# Side-chain replacements in a minibinder for mRNA interferase

The target is mRNA interferase: MAAKYAPERGDIVWLTFDPQAGHEQAGRRPALVLSPKAYNAKTSLALICPITSQTKGYPFEVALPNGHVNGVILADQVRNLDWTARRAEKISSVSDEVLSEVLAKLSALM

The starting minibinder is: DPVRRALRRLARLALEGEEALERLDEESFARAERAYRRARGITREVLARYPVSPRHRRLFEVLLDYIEGMLELARRERRAARQ

Predicted starting complex, target first:
Amino acid sequence: MAAKYAPERGDIVWLTFDPQAGHEQAGRRPALVLSPKAYNAKTSLALICPITSQTKGYPFEVALPNGHVNGVILADQVRNLDWTARRAEKISSVSDEVLSEVLAKLSALM
Amino acid sequence: DPVRRALRRLARLALEGEEALERLDEESFARAERAYRRARGITREVLARYPVSPRHRRLFEVLLDYIEGMLELARRERRAARQ
Repeated sequence: MAAKYAPERGDIVWLTFDPQAGHEQAGRRPALVLSPKAYNAKTSLALICPITSQTKGYPFEVALPNGHVNGVILADQVRNLDWTARRAEKISSVSDEVLSEVLAKLSALM
Repeated sequence: DPVRRALRRLARLALEGEEALERLDEESFARAERAYRRARGITREVLARYPVSPRHRRLFEVLLDYIEGMLELARRERRAARQ
């Protein structure tokens, strides 16, 4: 039986956001997955940080190297959301270095 | 700083819980359950007892939701391992 995709820590995914579904912008947005696959697969939830192309120089922004998704990860805007309802689709994965920087900035925030 | 100490404790407990969940026996799932139950208590204490900014409060609430999901996962796996 073929394995179905579930987000894994370090994945960058597209997520679909409905208009007016809270305070989020509508459309597809990229995000970094922070929670482990075991959690994501079994709960249909994932901890994510959004990615934006609109860099403002905030201390909690983590730059992505040029690639499939360009911009910054917003380490301070973590959310726990239903990735199946938002039709998550894997784009790429970040390096361990980028992931470690996001986690370090999140720790410093708290 | 008690909030920073709490964060370090949460990080250790989360790692302990994740490592325990990777083993497939009832005792390991029980360890994961204990780790996440303690993590829940620490997070609740921070939210109840310390002045945190509105943004920090929201962040800890996201963490609490995640921790409760992990706790339920550990309990479910523990029950399944007893079968």

Every structure and binding outcome discussed here comes from computational prediction rather than measurement.

## Glu18Arg

In the Glu18Arg variant, predicted recognition of the target is far poorer than in the starting design. Glu18, on the binder's first helix, forms a salt bridge with the target's Arg9 and rests against its Pro36. Arginine puts a positive charge beside Arg9, and trading attraction for repulsion probably explains the damage. The starting sequence remains the working design.

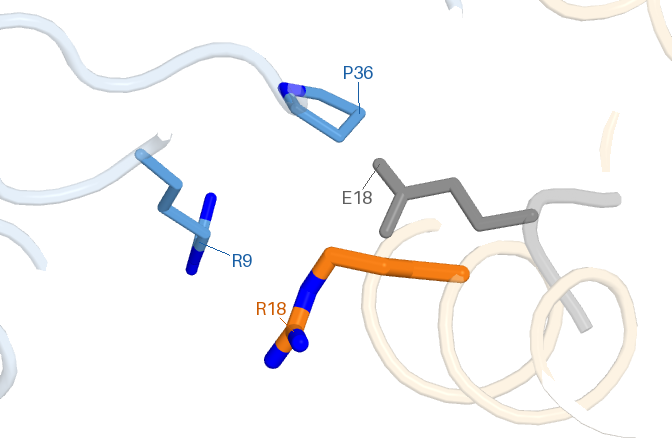
Glu18Arg beside the target's Arg9 and Pro36, with the old side chain gray, the new one orange and target residues blue. In every panel, a dashed line is a polar contact in that particular model; the discussion ignores those that don't recur across predictions.

## Arg4Lys/Val62Leu/Glu77Gln

Variant Arg4Lys/Val62Leu/Glu77Gln, modelled against the target, shows a large loss in affinity. Beforehand, Arg4 on the binder's first helix grazes the target's Met110. On the third helix, Val62 lies against the target's Val78 and Arg79, and Glu77 pairs with its Lys42. The variant cannot be placed reliably on the target, so there are no new contacts to read. Losing the charge pair or crowding position 62 could contribute, but neither is tested alone.

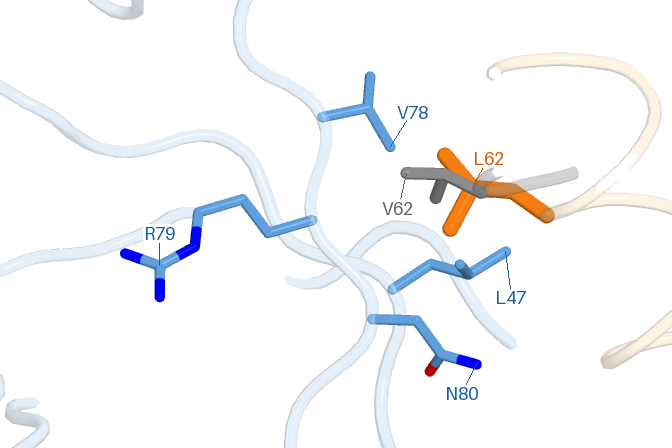
Val62Leu among the target's Leu47, Val78, Arg79 and Asn80.

## Asp65Glu/Leu73Ile/Glu77Asp

The Asp65Glu/Leu73Ile/Glu77Asp form of the binder is predicted to grip the target more tightly. All three positions lie on the third helix. The longer Glu65 keeps the hydrogen bond to the target's Asn80 and also leans against that residue. Ile73 retains leucine's contact with the target's Lys42 and adds its Tyr39, while Asp77 preserves the salt bridge to Lys42.

Although the binder's Met70 loses touch with the target's Pro36, a closer fit around the retained polar contacts may account for the gain. No single replacement can take the credit, and all three enter the working design.

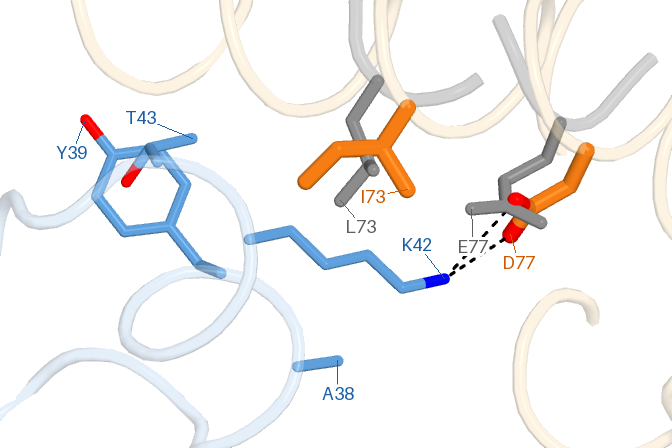
Leu73Ile and Glu77Asp facing the target's Ala38, Tyr39, Lys42 and Thr43.

## Asp77Trp

Let's talk about Asp77Trp. It badly hurts predicted binding. The binder gives up its salt bridge with the target's Lys42, and the new ring settles against the target's Ala38. Met70 regains its contact with the target's Pro36, but the added nonpolar contact is apparently a poor substitute for an acid facing a lysine. Asp77 stays.

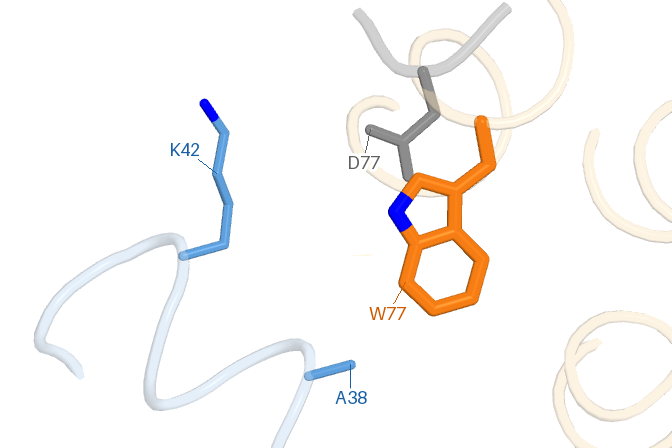
Asp77Trp next to the target's Ala38 and Lys42.

## Gly69Gln

In the Gly69Gln variant, computed recognition is poorer than in the working design. Gly69, on the third helix, only brushes the target's Tyr39, whereas glutamine lies against it and makes a hydrogen bond. Elsewhere, however, the binder's Arg55 and Leu59 lose the target's Leu109, and Glu65 loses its hydrogen bond to the target's Asn80. Making room for a side chain here may shift the whole helix, so glycine stays.

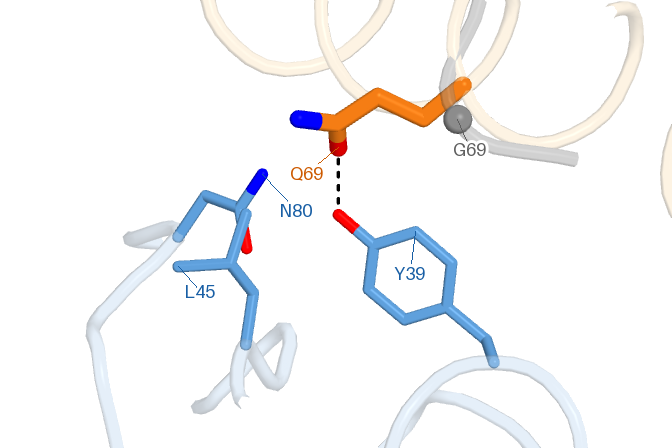
Gly69Gln with the target's Tyr39, Leu45 and Asn80.

## Arg44Glu/Glu72Arg/Asp77Glu

Variant Arg44Glu/Glu72Arg/Asp77Glu shows essentially no change in predicted affinity. Binder positions 44 and 72, on the second and third helices, make no lasting target contact with either charge. Glu77 pairs with the target's Lys42 as aspartate does, which suggests that either acid can serve. Leu59 loses contact with the target's Leu109 without an evident net cost. The working design is unchanged.

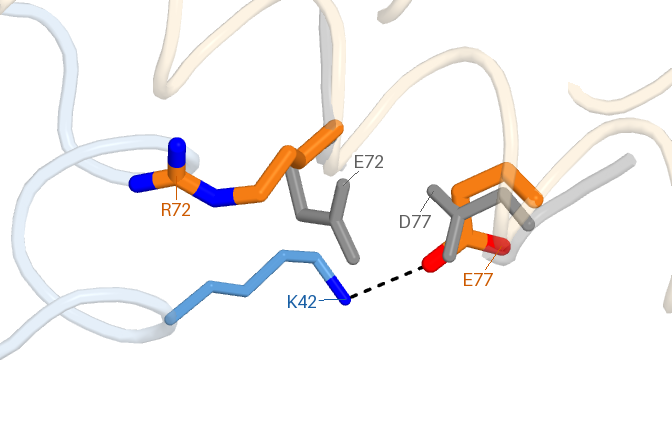
Asp77Glu and Glu72Arg, shown with the target's Lys42.

## Glu18Leu

The Glu18Leu form is expected to grip the target less tightly. Leucine still touches the target's Pro36 but cannot form the salt bridge with its Arg9, and some contacts with the target's Leu109 and Asn80 also disappear. Removing the negative charge hurts, and reversing it hurts more, so the charge itself seems to matter. Glu18 is retained.

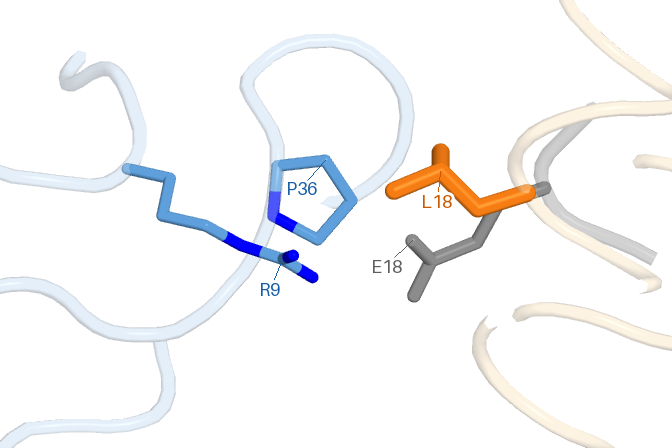
Glu18Leu beside the target's Arg9 and Pro36.

## Ile42Ser/His56Leu/Tyr66Phe

Let's talk about Ile42Ser/His56Leu/Tyr66Phe. It hurts modelled binding and is not kept. Binder position 42, on the second helix, has no steady contact either way. On the third helix, His56 hydrogen-bonds to the backbone of the target's Leu109 and touches its Met110, while leucine does neither. Phe66 keeps tyrosine's contacts with the target's Ser35, Pro36, Tyr39 and Leu47.

Other contacts rearrange, with the binder's Leu15 reaching the target's Leu103 and Leu106. The cost of losing the tyrosine hydroxyl cannot be separated from the other replacements.

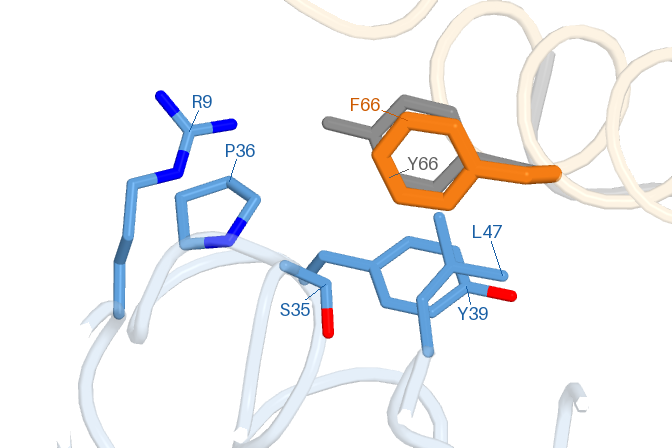
Tyr66Phe among the target's Arg9, Ser35, Pro36, Tyr39 and Leu47.

## Leu59Lys/Glu65Val/Asp77Glu

In the Leu59Lys/Glu65Val/Asp77Glu variant, predicted recognition is far poorer than in the working design, and no dependable bound arrangement emerges. Leu59, on the third helix, normally sits among the target's Val78, Leu106 and Leu109, a greasy patch ill suited to a charged lysine. Valine at 65 also cannot make the side-chain hydrogen bond to the target's Asn80. Both are likelier causes than Glu77, which is tolerated in earlier designs.

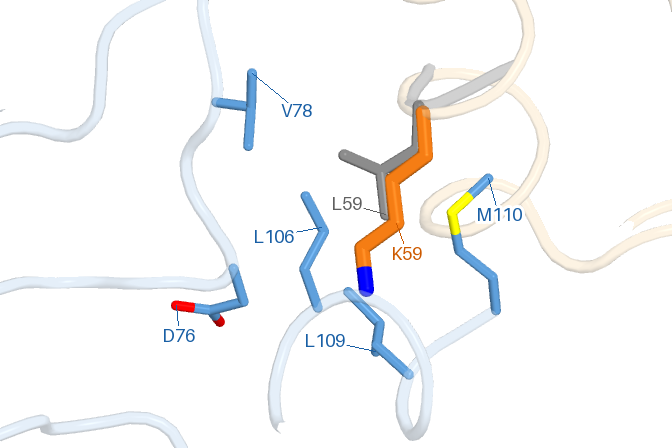
Leu59Lys laid onto the earlier design's pose, near the target's Val78, Leu106, Leu109 and Met110.

## Arg55Ile/Tyr66Phe/Met70Ala

Variant Arg55Ile/Tyr66Phe/Met70Ala, modelled against the target, shows a loss in affinity. Among these third-helix replacements, Ile55 gives up arginine's salt bridge with the target's Asp76 and its contact with the target's Leu109. Phe66 holds the target's Tyr39 and Leu47 but loses its Ser35 and Pro36, while Ala70 still reaches Tyr39. Glu65 also loses its hydrogen bond. Any of these losses could contribute, and the set is dropped.

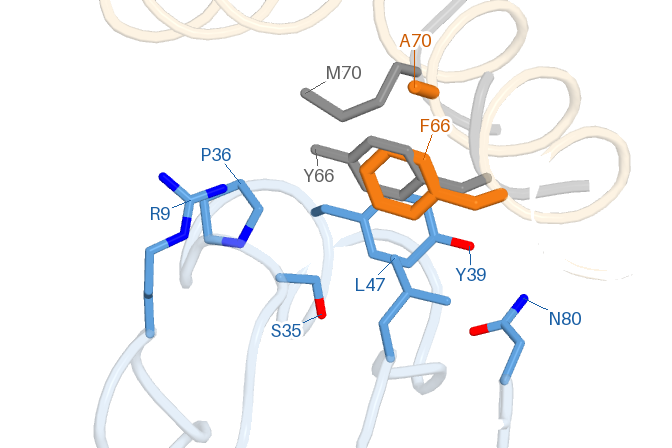
Tyr66Phe and Met70Ala near the target's Ser35, Pro36, Tyr39 and Leu47.

## Val62Ile/Leu63Phe/Ile73Ala

The Val62Ile/Leu63Phe/Ile73Ala form is predicted to grip less tightly. Ile62 meets the target's Val78 more firmly than valine does, while neighboring Phe63, like leucine, only skims the target's Met110. Ala73 keeps the target's Lys42 but loses its Tyr39. That loss is a plausible cost, though it is not isolated here. A new hydrogen bond from the binder's Arg76 to the Lys42 backbone does not rescue the variant.

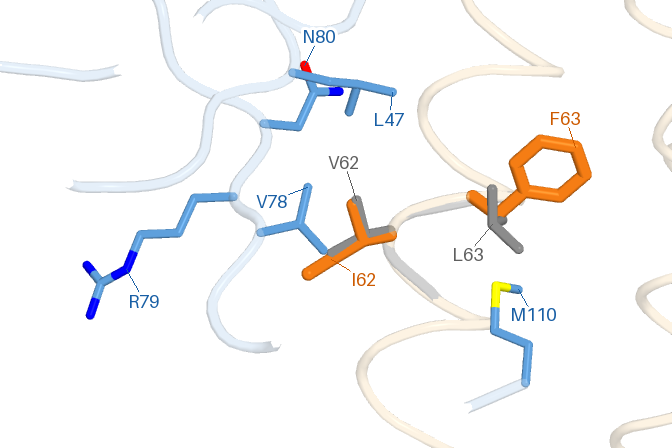
Val62Ile and Leu63Phe with the target's Leu47, Val78, Arg79, Asn80 and Met110.

## Val62Glu

Let's talk about Val62Glu. It hurts predicted binding. Valine sits lightly against the target's Leu47, Val78, Arg79 and Asn80, whereas glutamate presses on the last two and hydrogen-bonds to the Asn80 backbone. Meanwhile, the binder's Arg55, His56 and Leu59 all lose interactions with the target's Leu109. As with Gly69Gln, a local hydrogen bond seems to come at the expense of the fit farther along the helix. Val62 stays.

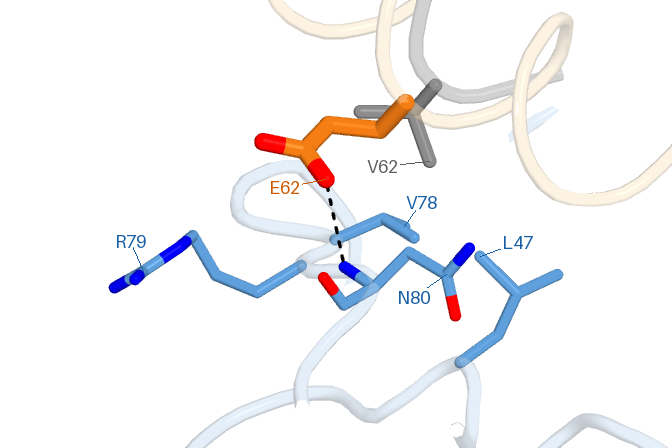
Val62Glu facing the target's Leu47, Val78, Arg79 and Asn80.

## Glu18Arg/Arg55Tyr/Val62Arg

In the Glu18Arg/Arg55Tyr/Val62Arg variant, computed recognition is far poorer than in the working design. The complex is too uncertain to assign contacts. The replacements remove the salt-bridge partners of the target's Arg9 and Asp76, and would bring positive charges near its Arg9 and Arg79. Glu18Arg is very damaging alone, so this says little about the other two.

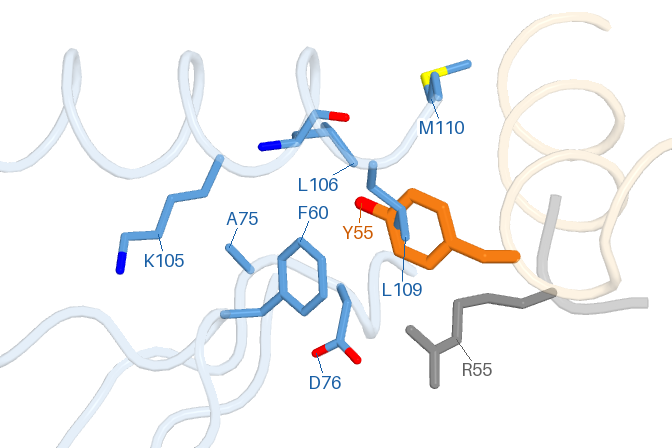
Arg55Tyr laid onto the earlier design's pose, near the target's Phe60, Asp76, Lys105 and Leu109.

## Leu59Ala/Phe60Val/Val62Ala

Variant Leu59Ala/Phe60Val/Val62Ala shows about the same predicted affinity as the working design and is not adopted. Ala59 keeps only faint contact with the nonpolar patch that leucine covers. Val60 grazes the target's Leu109, where the binder's Phe60 has no steady contact, and Ala62 nestles against the target's Val78 and Arg79. His56 gains contacts with the target's own Phe60 and Asp76, including a hydrogen bond to the latter. Smaller side chains may let the helix resettle, offsetting the missing leucine.

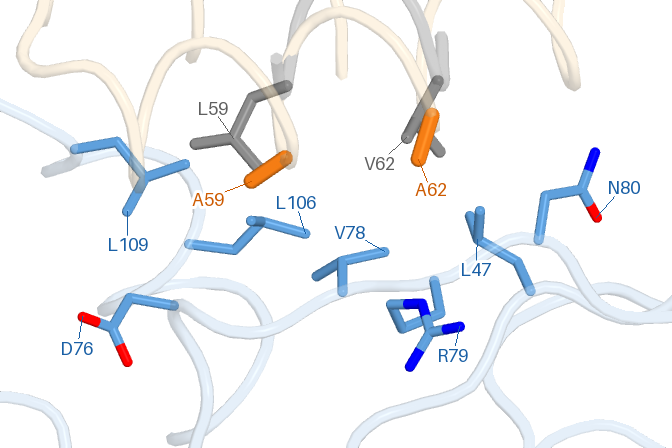
Leu59Ala and Val62Ala with the target's Asp76, Val78, Arg79, Leu106 and Leu109.

## His56Ala

The His56Ala form is predicted to grip the target more tightly. Histidine's hydrogen bond to the backbone of the target's Leu109 disappears, and alanine only brushes that residue and neighboring Met110. Glu65 also loses some contact with the target's Asn80. These contacts don't explain the gain, although a small, helix-favoring residue may be easier to accommodate. Ala56 joins the working design.

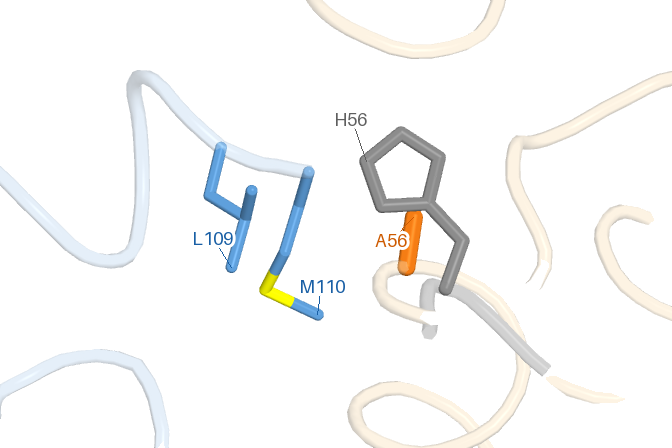
His56Ala beside the target's Leu109 and Met110.

## Pro2Ala/Ala14Ile/Arg55Gln

Let's talk about Pro2Ala/Ala14Ile/Arg55Gln. It helps predicted binding, and all three replacements are carried forward. Positions 2 and 14, on the binder's first helix, make no lasting target contact before or after. Gln55 exchanges the salt bridge with the target's Asp76 for a hydrogen bond and still touches its Leu109, while Glu18 loses contact with the target's Pro36. The contacts offer no clear reason for the gain, which could arise at position 55 or within the binder's own fold.

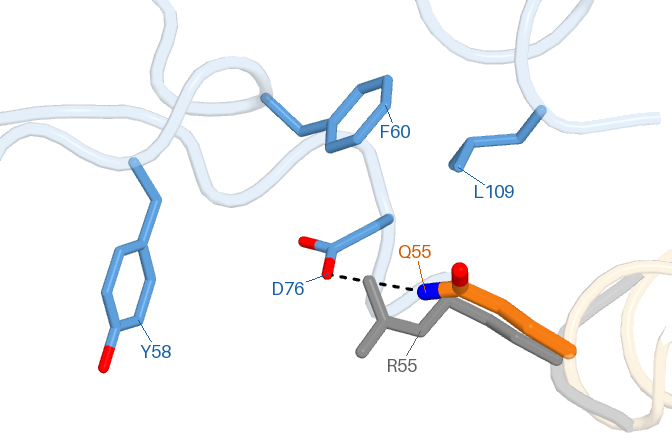
Arg55Gln among the target's Tyr58, Phe60, Asp76 and Leu109.

## Ile73Phe

In the Ile73Phe variant, modelled recognition is far poorer than in the working design. The ring keeps isoleucine's contacts with the target's Tyr39 and Lys42 and adds its Thr43. Farther away, Gln55 loses the target's Leu109 and Leu59 loses its Val78, while the binder's Val3 and Arg4 meet the target's Met110. The pattern suggests that the bulky ring tilts the binder out of its preferred position. Ile73 stays.

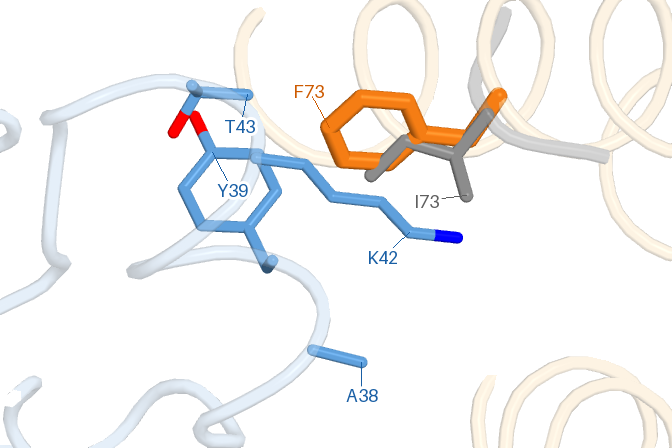
Ile73Phe facing the target's Ala38, Tyr39, Lys42 and Thr43.

## Ala20Leu/Tyr36Phe/Ile42Val

Variant Ala20Leu/Tyr36Phe/Ile42Val, modelled against the target, shows no appreciable change in affinity. Binder position 20 lies on the first helix and positions 36 and 42 on the second. None engages the target steadily before or after, which fits the neutral result. The replacements are not kept.

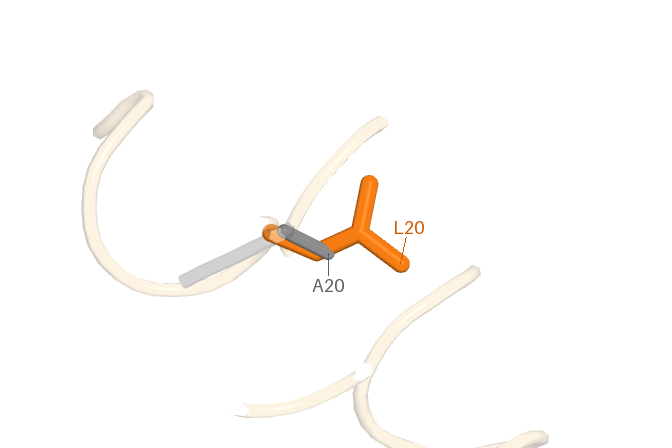
Ala20Leu, with no target residue close enough to be drawn.

## Glu18Gln/Leu59Met/Phe60Ile

The Glu18Gln/Leu59Met/Phe60Ile form is expected to grip far less tightly. Gln18 touches the target's Pro36 but offers its Arg9 a hydrogen bond in place of a salt bridge. Met59 keeps the target's Val78, Leu109 and Met110 but loses its Leu106. Ile60 touches Met110, as the binder's Phe60 now does in the working design. The binder's Leu7, Gln55 and Ala56 also lose contacts. Neutralizing position 18 probably contributes, given the earlier results there, but may not explain the whole drop.

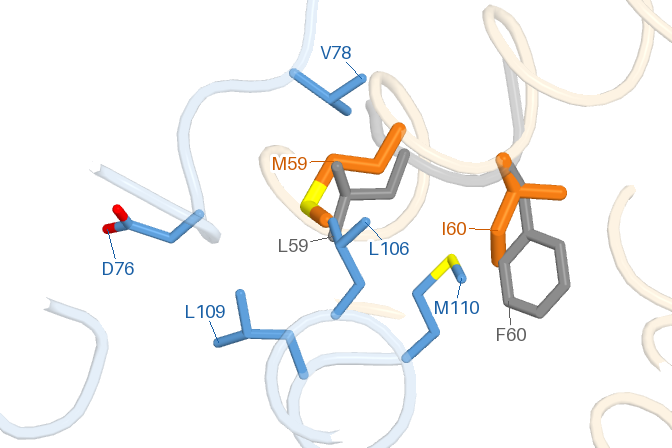
Leu59Met and Phe60Ile with the target's Asp76, Val78, Leu106, Leu109 and Met110.

## The resulting design and what the target wants

The best design carries Pro2Ala/Ala14Ile/Arg55Gln/His56Ala/Asp65Glu/Leu73Ile/Glu77Asp. Its predicted binding is far better than that of the starting design, and its interface is modelled with confidence.

Its sequence is: DAVRRALRRLARLILEGEEALERLDEESFARAERAYRRARGITREVLARYPVSPQARRLFEVLLEYIEGMLEIARRDRRAARQ

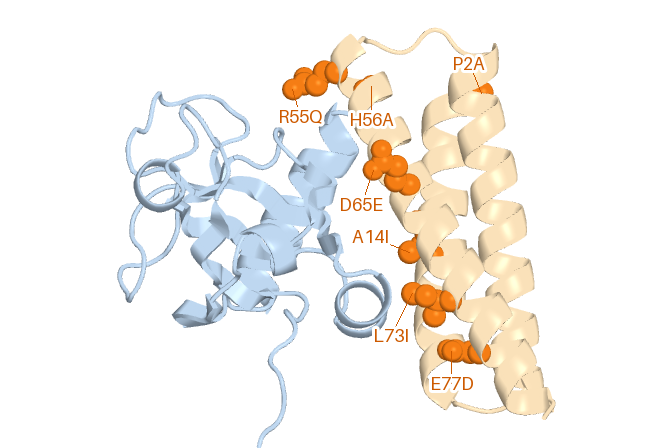
The whole final complex, with the target pale blue, the binder pale orange and side chains that differ from the start as orange spheres.

The predictions favor a binder that lays its third helix across the target, supported by Leu7 and Glu18 from the first. The clearest preferences are acids: glutamate at 18 for the target's Arg9, and aspartate or glutamate at 77 for its Lys42. Gln55 and Glu65 supply hydrogen bonds to the target's Asp76 and Asn80, though each is favored only as part of a set.

The favored nonpolar contacts fall into two groups. The binder's Leu7, Ala56, Leu59 and Phe60 gather around the target's Met110, with Leu59 also covering its Val78, Leu106 and Leu109. Alanine is preferred to histidine at 56, and shrinking positions 59, 60 and 62 together is tolerated. The binder's Tyr66, Met70 and Ile73 surround the target's Tyr39, with a medium-sized aliphatic side chain favored at 73.

The predictions argue against removing or reversing the acids at 18 and 77, placing a bulky ring at 73, lengthening the small residues at 62 and 69, and probably introducing charge at 59. A new local contact tends not to pay here when it loosens the fit elsewhere along the helix.